Student: What is the target, and where does the nanobody sit on it?

Tutor: It is a thioredoxin-like fold protein from a Chloroflexota bacterium. The site is mainly a helix near its C-terminus and a neighbouring strand. Every structure and binding change here is a computed prediction, not a measurement.

Student: Here are the sequences, numbered sequentially along each chain.

Target: MLLEIYVQDGCFGCERSFELAERAREAFPEMRVEIVDIRSEDGVYRSQVAATPTYILDGEIISLGNPSPSELEAMLAMRAIRETR

Starting nanobody: QVQLVESGGGLVQAGGSLRLSCAASGRIDDENYFGWFRQAQGKEREFVATIDWSDGSSYYTNSVKGRFTISRDDATNTVYLQMNSLKPEDTAIYYCAAMEVDDYGDGTWGLPYFYWGQGTQVTVSS

Co-folded model of the target and the binder:
């Protein structure tokens, strides 16, 4: 599983996004968690991301804005169940 | 839409066991996940466990693995949380939740949608 969290400088709520990234790493130690600056690469991520923060799990948007820590863990848990099938 | 009613909370001594129930009414789709969450006084709500309604596959947060078991009963549309070896740290309001994800059939996944119960108090005394 790969969780990408899209952020940018001056983004309201993006400091909490870093905290949520650390919680995700702790709950799912084998998952890759990447903080992605929305401006670091041309074009491709901009067409999928309209605002920051945005959470993308394995290429699919799972949250627009920060979820609660418990909702994030639940969404990752649901995906972990599907991957073991 | 789904309606959720929790029951089975109460006061129990440390080391004891308790079984929570969550009666679901309304439509239950193949893509539904159900879960248990809890919130202790002064803390943020935390995830406890989830179950895939379709086949009973489950996932647990680390702090409850080996002590708690989530299950479901198709005949009664009920989700259970069996809590064993209870600790004072398990004291919280426990919430049942239904979590819907639109599955478009090609591996794409819509934004999750959550329905919440009203909660049931569990108090574990030392």
């Amino acid at each position: 599983m790969l969780l990408e969290i899209y952020v940018q400088d001056g983004c309201f709520g993006c400091e909490r996004s870093f905290e949520l990234a650390e919680r995700a790493r702790e709950a799912f130690p084998e998952m890759r968690v990447e903080i992605v600056d929305i401006r670091s690469e041309d074009g491709v991520y901009r067409s999928q991301v309209a605002a920051t923060p945005t959470y993308i799990l394995d290429g699919e948007i799972i949250s627009l804005g920060n979820p609660s820590p418990s909702e994030l863990e639940a969404m990752l848990a649901m995906r972990a169940i599907r991957e073991t099938r | 839409q789904v309606q959720l009613v929790e029951s089975g909370g109460g006061l129990v001594q440390a080391g004891g066991s308790l079984r929570l129930s969550c009666a679901a009414s309304g439509r239950i789709d193949d893509e539904n996940y159900f879960g248990w969450f809890r919130q202790a006084q002064g803390k943020e709500r935390e995830f406890v466990a989830t179950i895939d309604w379709s086949d009973g596959s489950s996932y647990y947060t680390n702090s409850v693995k080996g002590r708690f078991t989530i299950s479901r009963d198709d005949a009664t549309n009920t989700v259970y949380l069996q809590m064993n070896s209870l600790k004072p740290e398990d004291t919280a309001i426990y919430y049942c939740a239904a979590m819907e994800v639109d599955d478009y059939g090609d591996g794409t996944w819509g934004l999750p949608y959550f329905y919440w119960g009203q909660g049931t108090q569990v108090t574990v005394s030392s």

Each trial alters the template, meaning the best design so far. What does T50R do in CDR2?

Tutor: It ranks far lower, and no reliable pose emerges. The binder's Thr50 rests against the target's Ala77, probably leaving too little room for a long, charged arginine.

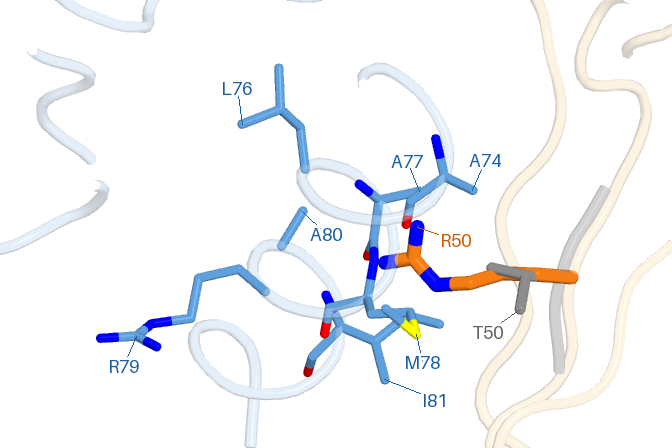
T50R laid onto the earlier pose near Ala77 and Met78, with the old side chain gray, the new one orange and target residues blue. Throughout, dashed lines are the polar contacts of just the one model drawn; the text follows the consensus of the predictions, so the two can differ.

Student: What about Y33K in CDR1?

Tutor: The modelled interaction gets weaker. The binder's Tyr33 lies against the target's Met78 and Ile81, while lysine keeps only Met78. The binder's Trp109 also loses its packing. A broad ring may cover this hydrophobic patch better than a flexible, charged chain.

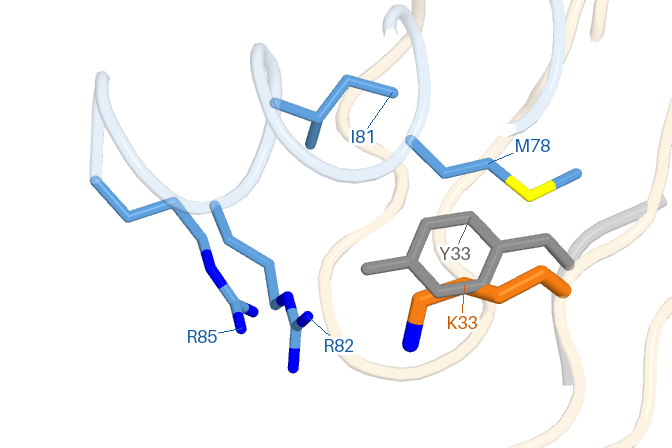
Y33K with the target's Met78, Ile81 and Arg82.

Student: And V101Y in CDR3?

Tutor: The rank is essentially unchanged. Valine grazes the target's Met78 and tyrosine packs against it, but the binder's Trp109 loses that same partner, so the effects may cancel.

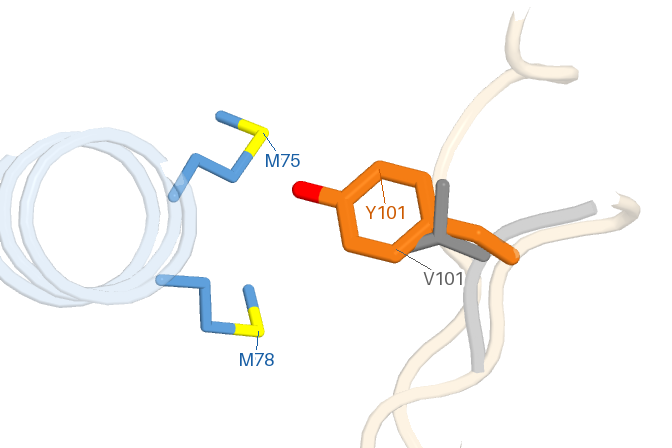
V101Y with the target's Met75 and Met78.

Student: How does G107R fare in that loop?

Tutor: It ranks about level. Glycine skims the target's Glu60, whereas arginine makes a backbone hydrogen bond to the target's Arg82, with no evident net benefit.

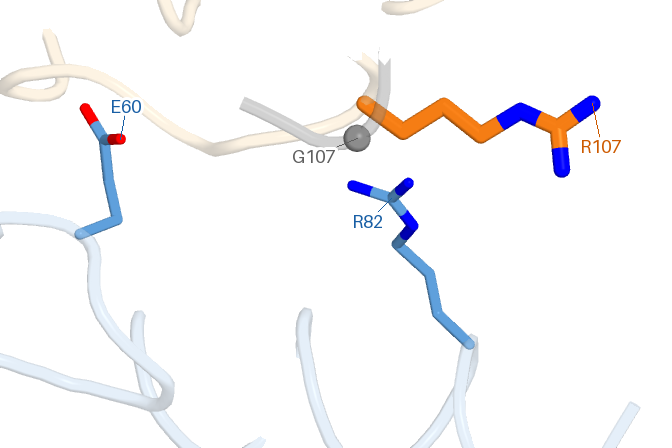
G107R with the target's Glu60 and Arg82.

Student: What happens with F114R, also in CDR3?

Tutor: This ranks lower. The binder's Phe114 covers the target's Glu71, Ala74 and Met75, and arginine finds no lasting partner. The binder's Leu111 also leaves the target's Ile61 and Ile62. New contacts form elsewhere, but apparently cannot replace this nonpolar packing.

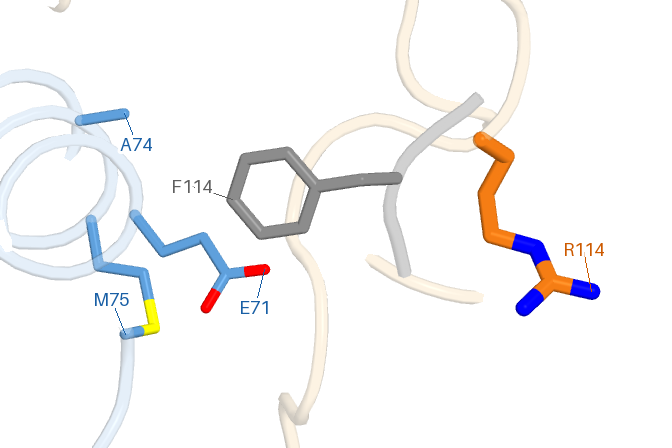
F114R with the target's Glu71, Ala74 and Met75.

Student: What does T108V change in CDR3?

Tutor: The modelled interaction holds steady. Threonine's backbone hydrogen bond to the target's Glu60 disappears and valine makes no stable contact, so that bond seems dispensable.

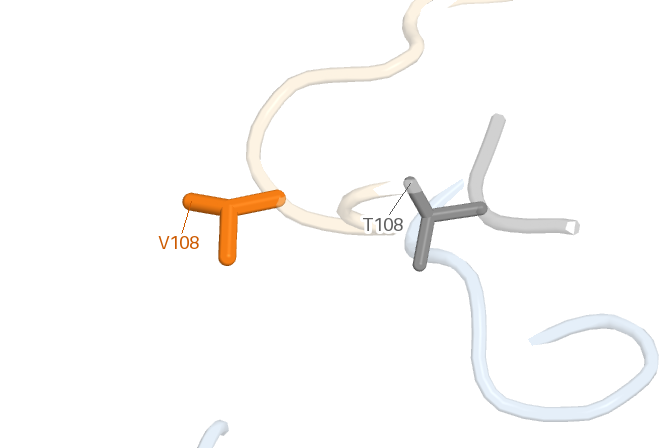
T108V, with the old binder laid onto the new pose and no target residue near enough to draw.

Student: How about D52E in CDR2?

Tutor: It ranks much the same. Glutamate gives up aspartate's packing against the target's Arg85 but preserves the salt bridge.

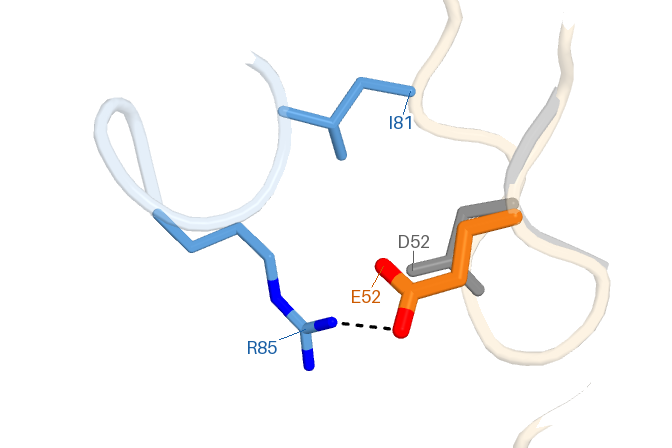
D52E with the target's Ile81 and Arg85.

Student: And D52G?

Tutor: Again the rank hardly moves. The salt bridge is gone, and the binder's Tyr33 slips off the target's Ile81. The charge pair probably adds little, as is common where water competes for both partners.

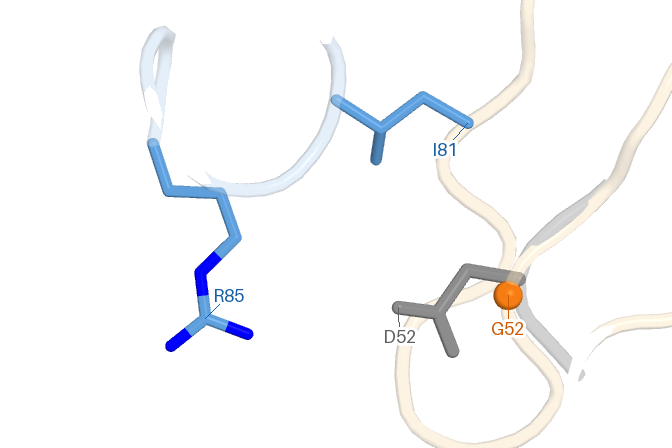
D52G with the target's Ile81 and Arg85.

Student: What comes of G107H?

Tutor: No appreciable change in rank. Histidine lacks even glycine's faint contact with the target's Glu60. The binder's Trp109 loses the target's Met78 and Arg79, while its Tyr33 gains a hydrogen bond to the target's Arg82.

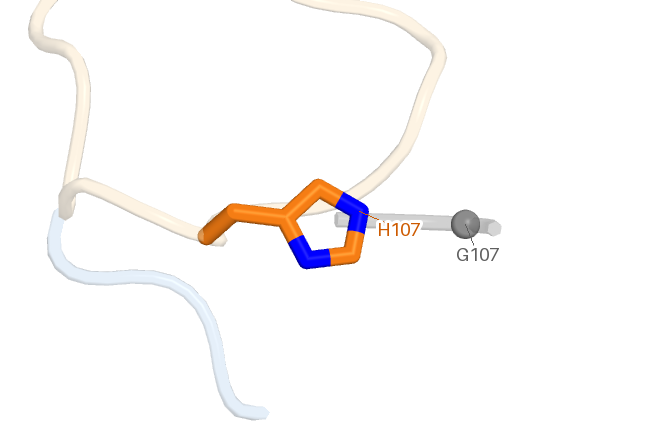
G107H, with the old binder laid onto the new pose and no target residue near enough to draw.

Student: What about G110R in CDR3?

Tutor: The modelled interaction gets stronger, and this becomes the template. Glycine has no steady contact, and arginine only brushes the target's Ile61. However, the binder's Trp109 and Leu111 gain packing on the target's Ile62 and Ser63, respectively. Replacing a flexible glycine may settle the loop against the strand.

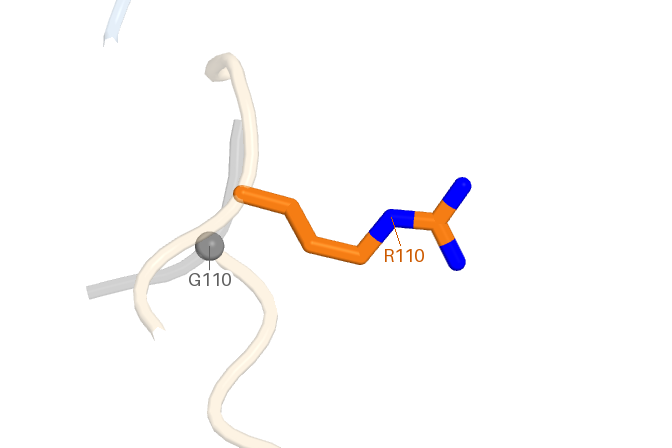
G110R, with no target residue near enough to draw.

Student: How does L111I do next door?

Tutor: It ranks alongside the template. Both side chains pack against the target's Ile62 and Ser63, so either branched hydrophobic shape seems to serve.

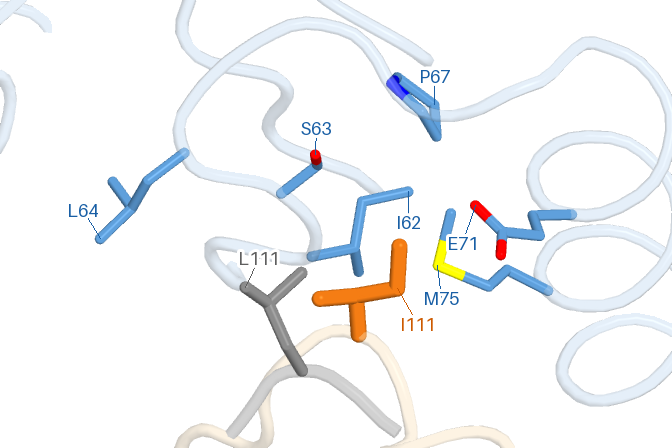
L111I with the target's Ile62, Ser63 and Leu64.

Student: And L111S together with F114V?

Tutor: The pair ranks far lower. The binder's position 111 lets go of the target's Ile62 and Ser63, and its position 114 lets go of Glu71, Ala74 and Met75. Both replacements are smaller and probably cannot reach, though this trial cannot divide the blame.

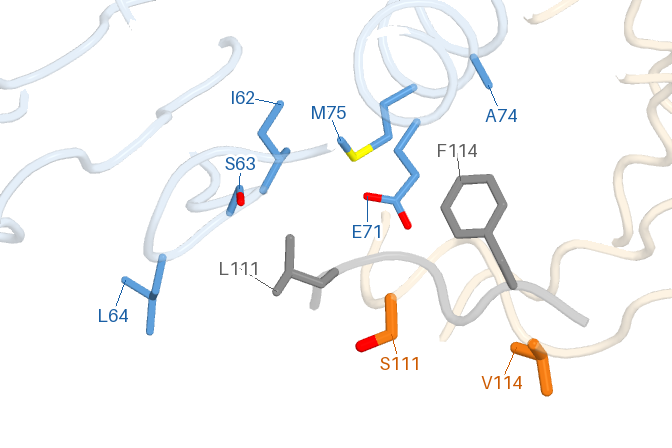
L111S and F114V with the target's Ile62, Ser63, Glu71, Ala74 and Met75.

Student: What does S58N do in CDR2?

Tutor: The rank stays about where it is. Serine and asparagine both just graze the target's Ile81. A salt bridge appears between the binder's Asp103 and the target's Arg82, without apparent reward.

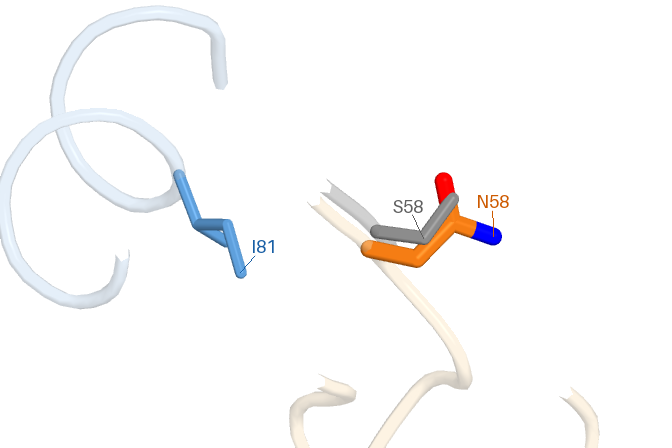
S58N with the target's Ile81.

Student: How does Y33H turn out?

Tutor: The modelled interaction weakens. Histidine keeps the target's Met78 but loses Ile81 and the hydrogen bond tyrosine makes to Arg82 in this template. The binder's Trp109 sheds contacts too. Losing Ile81 costs nothing evident with D52G, so tyrosine's overall size and support of CDR3 may matter more than any single contact.

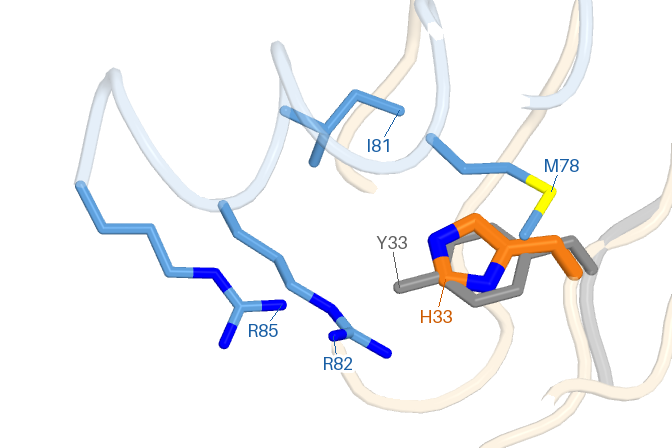
Y33H with the target's Met78, Ile81 and Arg82.

Student: What about S57G in CDR2 with W109Y in CDR3?

Tutor: Together they rank higher, and both enter the template. The binder's position 57 remains barely in reach of the target's Ile81 and Arg85. Tryptophan packs on the target's Ile62, Met78 and Arg79, whereas tyrosine lies on Ile61 and Leu64. The binder's Thr108 and Arg110 now form backbone-to-backbone hydrogen bonds with the target's Ile61. That strand pairing plausibly explains the gain, but neither substitution is tested alone.

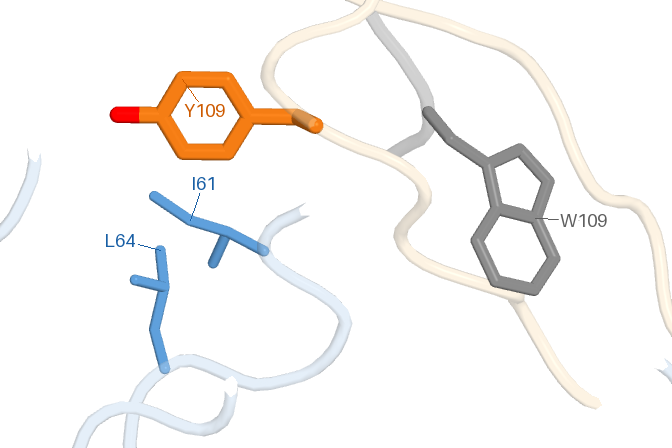
W109Y with the target's Ile61 and Leu64, the old binder laid onto the new pose.

Student: And D103E in CDR3?

Tutor: It ranks about equal. Aspartate has no firm contact, and glutamate comes near the target's like-charged Glu60. A new salt bridge from the binder's Glu44 to the target's Arg16 may offset any repulsion.

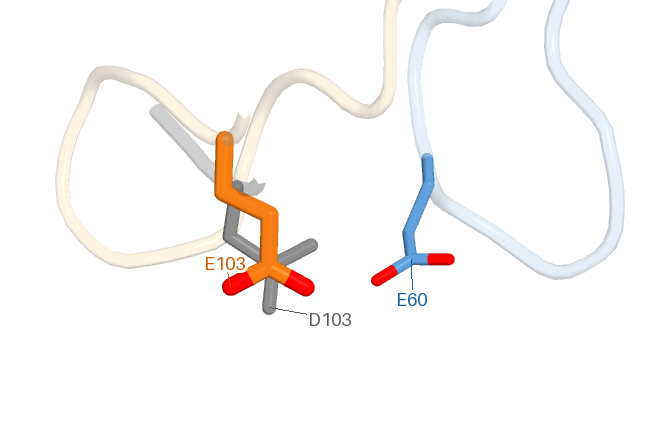
D103E with the target's Glu60.

Student: What does P112V do in that loop?

Tutor: The modelled interaction grows stronger, so valine joins the template. Both residues pack against the target's Met75 and Met78, so the contacts do not explain the gain. Valine may fit more snugly or free the backbone from proline's constraint.

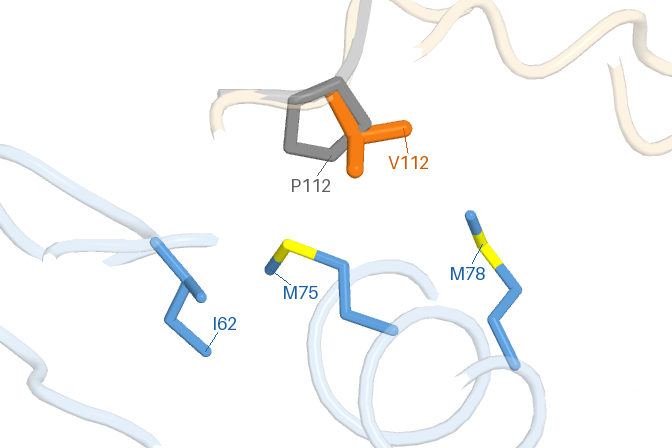
P112V with the target's Ile62, Met75 and Met78.

Student: How does R110S fare?

Tutor: Its rank is comparable, and arginine stays. Serine keeps the packing on the target's Glu60 and the backbone bond with Ile61. It loses packing on the target's Arg82 but avoids placing positive charge near that residue and Arg79. The backbone may matter more here than the side chain.

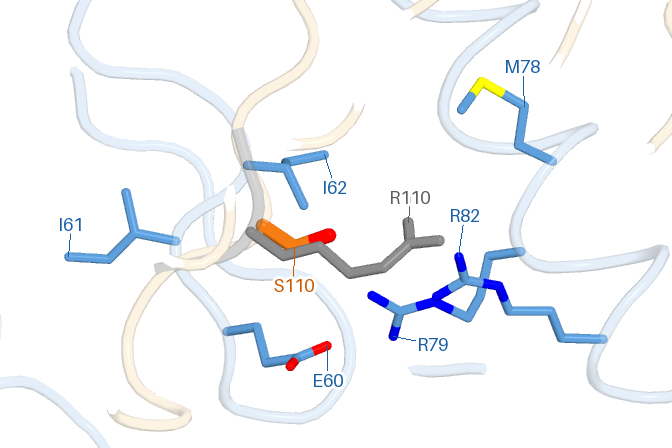
R110S with the target's Glu60, Ile61, Arg79 and Arg82.

Student: Which design is best overall?

Tutor: The one carrying S57G, W109Y, G110R and P112V. It ranks far higher than the start, with a confidently predicted interface.

Final nanobody: QVQLVESGGGLVQAGGSLRLSCAASGRIDDENYFGWFRQAQGKEREFVATIDWSDGGSYYTNSVKGRFTISRDDATNTVYLQMNSLKPEDTAIYYCAAMEVDDYGDGTYRLVYFYWGQGTQVTVSS

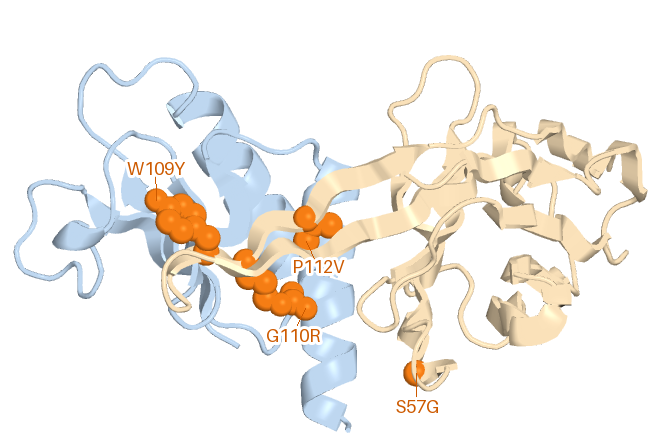
The final complex, with the target pale blue, the binder pale orange and side chains that differ from the start as orange spheres.

Student: So what does this target want from a binder?

Tutor: The predictions favor nonpolar cover along its helix: the binder's Tyr33 over Met78 and Ile81, Val112 against Met75 and Met78, and Phe114 over Glu71 and Ala74. The binder's Phe37, Phe47 and Tyr59 also line that helix, though no trial tests them.

At the target's strand, they favor backbone pairing with Ile61, leucine or isoleucine at binder position 111, and Tyr109, judged only alongside Gly57. Arginine or serine serves at binder position 110, while the salt bridge from position 52 appears optional.

They argue against arginine at binder positions 50 and 114, lysine or histidine at 33, and shrinking 111 and 114 together.